Biochemist: The target is an acyltransferase from Bacteroides, with this sequence: MLKKIMGKWNAIIRGLRILNREYFSTRNDCLGKCGINSHYLPPTLLGKRENIFLYDNAYIDYRSVLYVTGGKLIIKENSIVAEGLTAITGQHQSKIGEVFGKAGNSNLLEKDIIVEEDVWIGASVMLLSGAHIGRGAIIGAGTVIRDQNIPPYSIVVGNPAKIIGFRFTVEETLEHERLIYDEQNRLPEKKLRTNYKYYYETRIGQIMSYLALRL

The starting minibinder is: GMREARAFARRVLRFIERNRRDLSPARRRRSLRRLDELAHAGLSAAELAEGTHQVLLELVQARVHARFVGRQ

Structural biologist: All the structures and effects here come from computational comparisons of predicted complexes, and none is measured.

Biochemist: What does Q61L do? In the binder's third helix, the backbone of Gln61 hydrogen-bonds to the target's Tyr200.

Structural biologist: It is predicted to be strongly deleterious. The mutant has no reliable docked position. Leucine keeps the same backbone, so the side chain's shape or lost polarity is probably responsible.

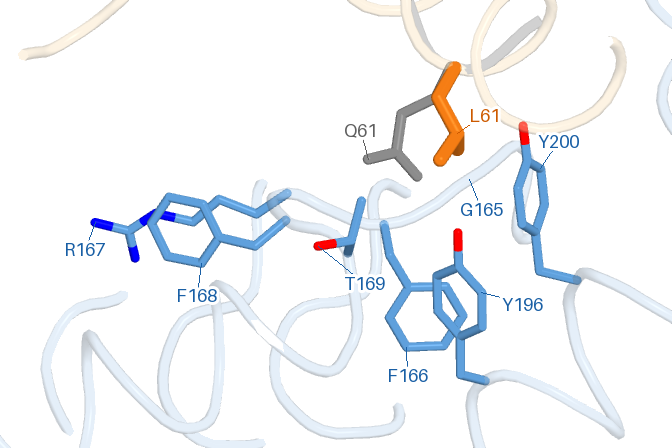
Q61L overlaid on the parent's pose near Phe166, Tyr196 and Tyr200, with the old side chain gray, the new one orange and target residues blue. Dashes in these pictures mark polar contacts in a single prediction; only those that persist from model to model count as bonds in the text.

Biochemist: And Q61V, at that same contact with Tyr200?

Structural biologist: Computed binding falls sharply. Valine keeps the backbone bond and lies against the target's Phe168, Thr169 and Tyr200, but the binder's His65 loses contact with target Ile155. Added nonpolar contact seems a poor substitute for an amide here.

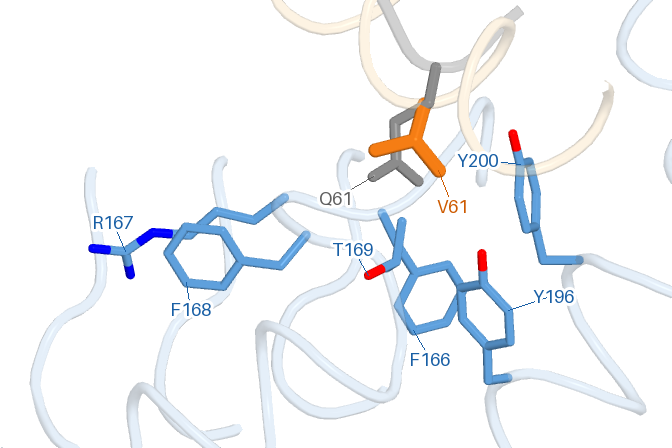
Q61V beside the target's Phe168, Thr169 and Tyr200.

Biochemist: Phe15, in the binder's first helix, rests on the target's Met208 and Leu213. How does F15E fare?

Structural biologist: It gives a large predicted loss, with no dependable placement of the binder. Pressing a carboxylate against these greasy side chains is likely to be costly.

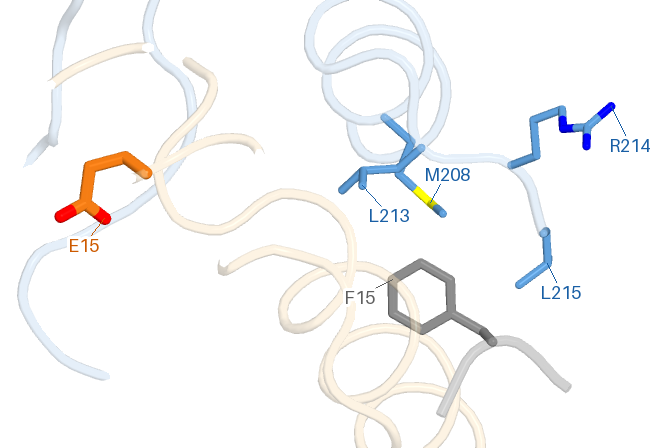
F15E overlaid on the parent's pose near the target's Met208 and Leu213.

Biochemist: What about V12F? Val12, in the same helix, only grazes the target's Leu215.

Structural biologist: Computed binding drops steeply, and the docking becomes uncertain. So light a contact hardly explains that, though the ring might crowd the binder's own helices.

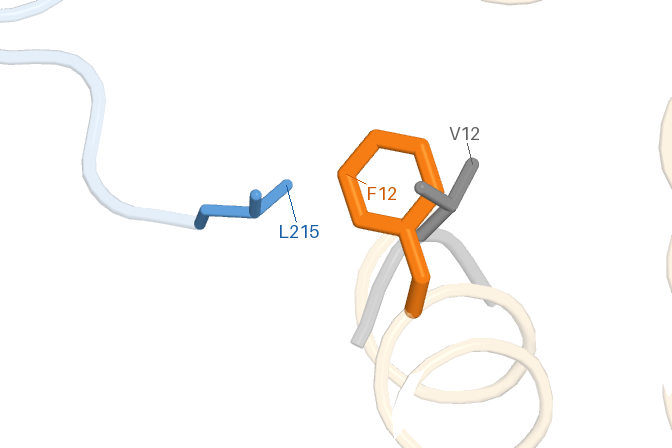
V12F overlaid on the parent's pose near the target's Leu215.

Biochemist: His65, in the third helix, touches the target's Ile155 and Arg167 and hydrogen-bonds to the backbone of Phe166 and Arg167. What happens with H65Y?

Structural biologist: The change is predicted to be neutral, so histidine stays. Tyrosine gives up the bond to Phe166 but keeps the other contacts, suggesting that either polar ring can fill this site.

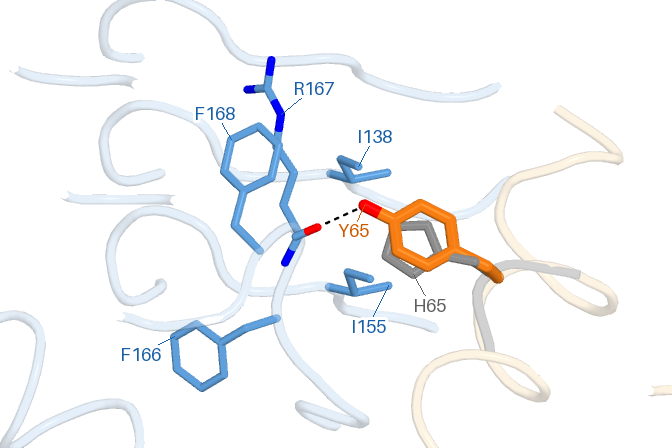
H65Y among the target's Ile155, Phe166 and Arg167.

Biochemist: And H53L? His53, earlier in that helix, just brushes the target's Glu201 and Ile204.

Structural biologist: The predicted loss is large, and no trustworthy complex emerges. A polar residue may suit the neighborhood of Glu201 better, but such faint contacts leave the size of the effect unexplained.

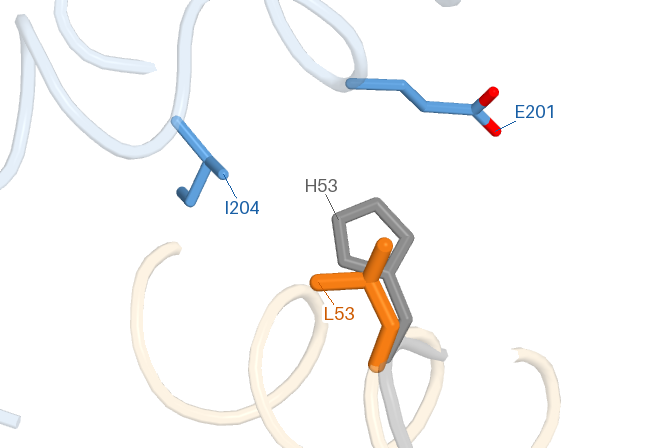
H53L overlaid on the parent's pose near the target's Glu201 and Ile204.

Biochemist: Arg11, in the first helix, leans on the target's Leu215. What does R11N do?

Structural biologist: Computed binding goes far down, leaving the binder's position unresolved. Arginine's long carbon stem can cover a leucine, whereas asparagine is probably too short and is also less comfortable in a helix.

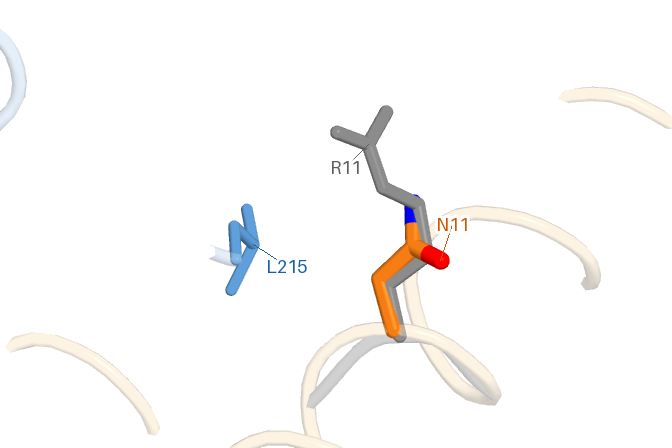
R11N overlaid on the parent's pose near the target's Leu215.

Biochemist: The binder's Phe8 also sits against Leu215. How about F8L?

Structural biologist: Predicted binding is essentially unchanged, and the parent keeps phenylalanine. Leucine only skims Leu215, so close contact from this position appears dispensable.

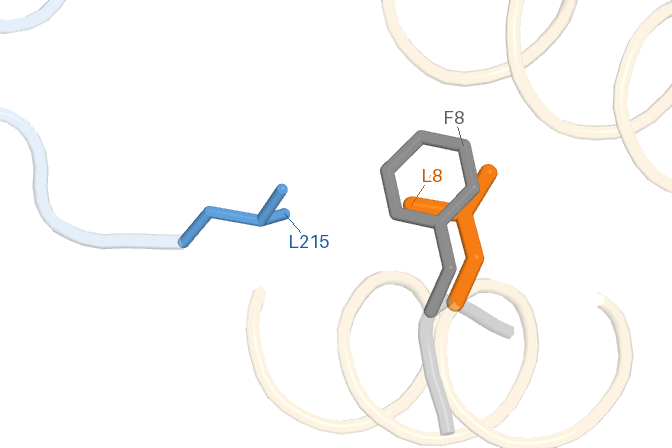
F8L beside the target's Leu215.

Biochemist: Leu57, in the third helix, nestles against the target's Tyr200, Glu201 and Ile204, with its backbone hydrogen-bonded to Tyr200. What comes of L57N?

Structural biologist: It is predicted to be deleterious. Asparagine keeps the Tyr200 and Ile204 contacts but loses Glu201. Elsewhere on the binder, Val60 reaches Tyr200, while His65 loses its bond to the target's Arg167 backbone. An amide is probably a poorer cover than leucine for this largely nonpolar patch.

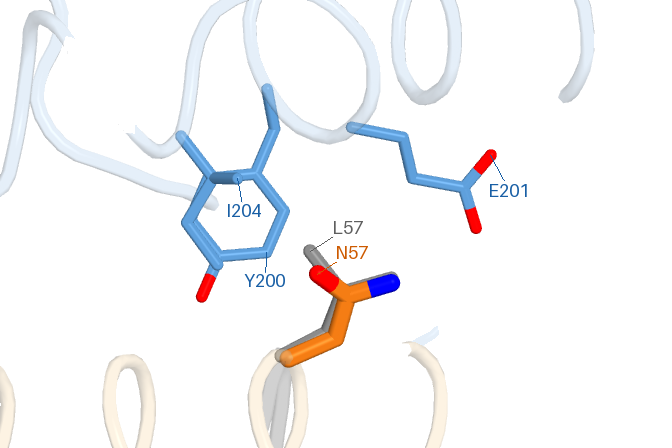
L57N against the target's Tyr200, Glu201 and Ile204.

Biochemist: What about R27V? Arg27, in the binder's second helix, makes no lasting contact with the target.

Structural biologist: That brings a predicted gain, and the mutant becomes the parent. Valine makes no lasting contact either, so the interface offers no explanation. Removing a charge from this arginine-rich stretch might ease repulsion within the binder.

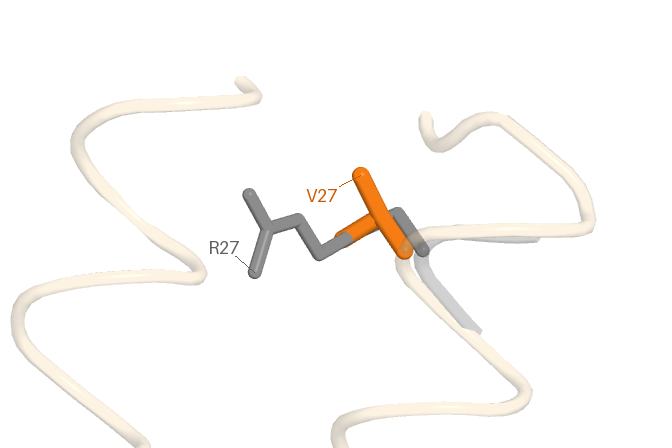
R27V, with no target residue near enough to be drawn.

Biochemist: Phe68, late in the third helix, lies against the target's Val157, Ile164 and Leu211. How does F68Y compare with the new parent?

Structural biologist: It comes out neutral in the prediction and is not kept. Tyrosine touches the same residues, although the binder's Gln72 slips off target Trp120. The site seems to accommodate the hydroxyl without rewarding it.

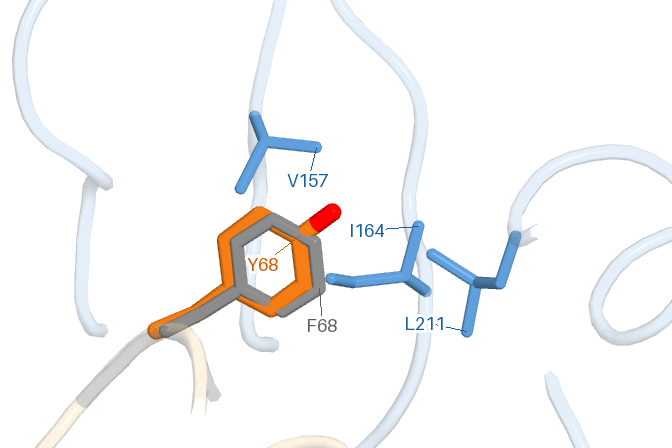
F68Y among the target's Val157, Ile164 and Leu211.

Biochemist: And Q61L alongside Val27? In this parent, Gln61 keeps its backbone bond to the target's Tyr200, rests against that residue and hydrogen-bonds to the backbone of Phe166.

Structural biologist: Again the predicted loss is large, with no credible docking. Leucine's side chain cannot make the bond to Phe166, which supports a need for polarity here.

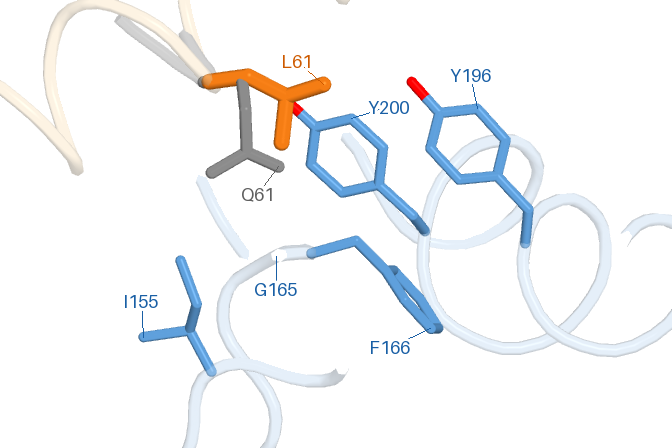
Q61L overlaid on the parent's pose near the target's Phe166 and Tyr200.

Biochemist: What does V12S do, given Val12's glancing contact with the target's Leu215?

Structural biologist: It is predicted to be highly deleterious. Serine has no persistent contact with the target. Since a bulky ring and a small polar group both fare badly, valine may have the size and character needed to hold the binder's helices in place.

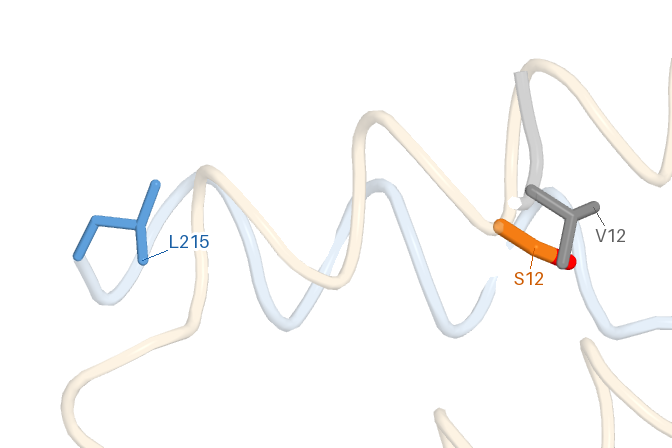
V12S near the target's Leu215.

Biochemist: Arg63, in the third helix, lies on the target's Leu213. What about R63I?

Structural biologist: Computed binding goes up, and Ile63 joins Val27 in the parent. Isoleucine still contacts Leu213, and the binder's Gln72 gains a hydrogen bond to the backbone of target Ala141. A branched hydrocarbon plausibly suits the leucine better than a flexible, charged chain does.

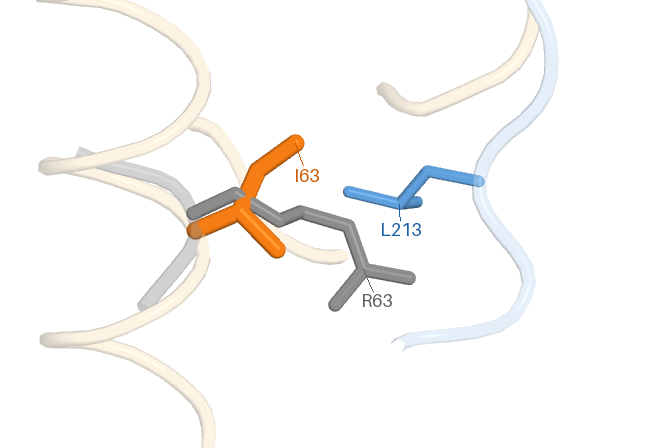
R63I beside the target's Leu213.

Biochemist: How does F68Y behave in this parent, where Phe68 still meets the target's Val157, Ile164 and Leu211?

Structural biologist: There is no appreciable predicted change, so phenylalanine remains. Tyrosine preserves those contacts, which suggests that the shared ring does the work.

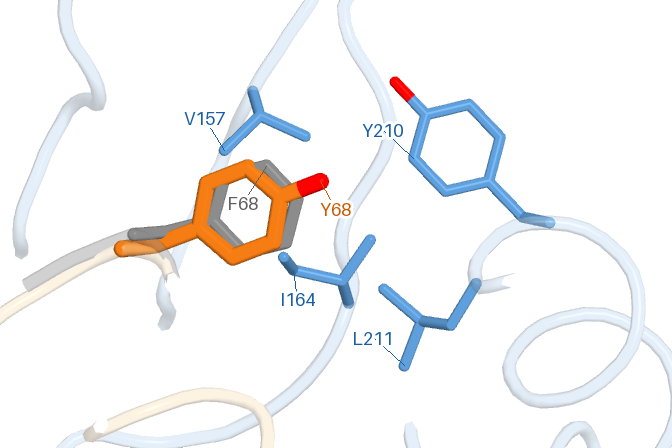
F68Y with the target's Val157, Ile164, Tyr210 and Leu211.

Biochemist: Phe15 now spans the target's Met208, Leu213, Arg214 and Leu215. What happens with F15L?

Structural biologist: It is predicted to be neutral and is not carried forward. Leucine touches those residues only lightly, and the binder's Gln72 picks up target Gly122. Set beside the glutamate result, this implies that nonpolar character matters more than an aromatic ring.

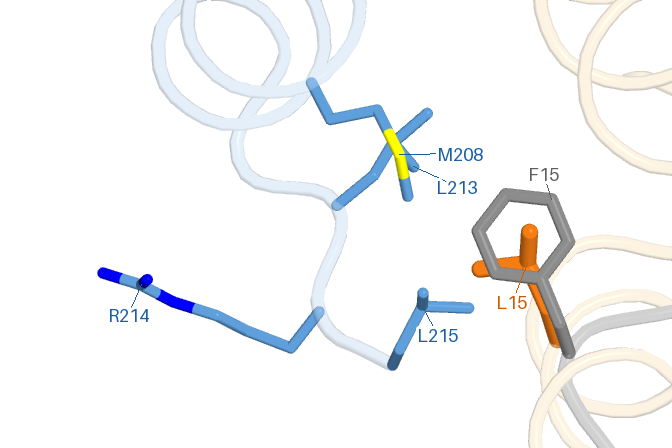
F15L facing the target's Met208, Leu213, Arg214 and Leu215.

Biochemist: And Q61N? Here Gln61 hydrogen-bonds to the target's Tyr196 and, through its backbone, to Tyr200.

Structural biologist: Computed binding holds level, and glutamine stays. Asparagine keeps the backbone bond, rests on Tyr200 and bonds to the Phe166 backbone instead of Tyr196, while the binder's Gln72 loses its bond to target Ala141. With leucine and valine both poorly tolerated, the amide looks like the important feature.

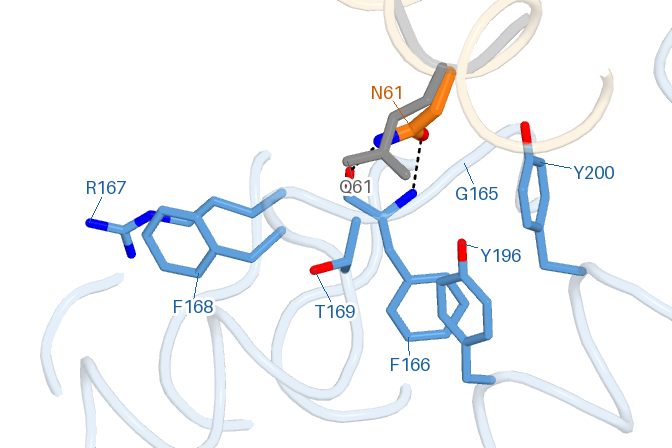
Q61N near the target's Phe166, Tyr196 and Tyr200.

Biochemist: Which design comes out best overall?

Structural biologist: The one carrying R27V+R63I. It is predicted to bind better than the starting design, with a confidently modelled interface. Its sequence is: GMREARAFARRVLRFIERNRRDLSPAVRRRSLRRLDELAHAGLSAAELAEGTHQVLLELVQAIVHARFVGRQ

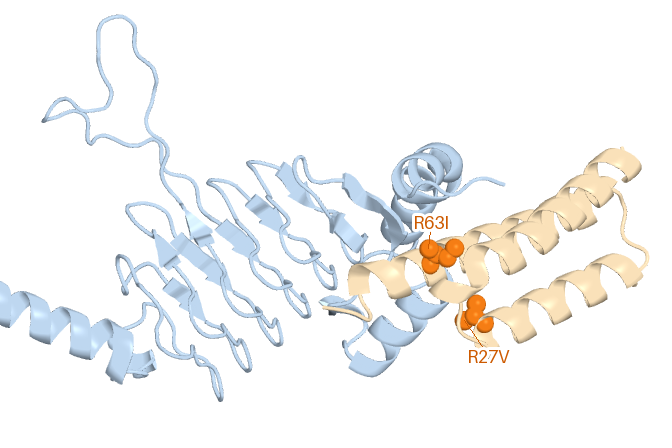
The final complex, with the target pale blue, the binder pale orange and the side chains changed from the start as orange spheres.

Biochemist: So what does this target want from a binder?

Structural biologist: The predictions favor a largely nonpolar face, supplied mainly by the binder's third helix, with a few well-placed polar groups. Leu57 covers the target's Tyr200 and Ile204, Ile63 meets Leu213, and phenylalanine or tyrosine at 68 sits against Val157, Ile164 and Leu211. The binder's Leu56, Val60, Val64 and Val69 extend that face, though their individual importance is untested. Position 61 favors an amide that can reach the target's Tyr196 or Phe166 backbone, and position 65 accepts histidine or tyrosine, bonded to the Arg167 backbone.

In the first helix, the predictions favor phenylalanine or leucine at 8 and 15, and the long Arg11 over the target's Leu215. The binder's Val12 and His53 are worth keeping despite their slight contacts, and valine is preferred to arginine at 27, away from the interface. The substitutions to avoid are glutamate at 15, asparagine at 11 or 57, phenylalanine or serine at 12, leucine at 53, and leucine or valine at 61.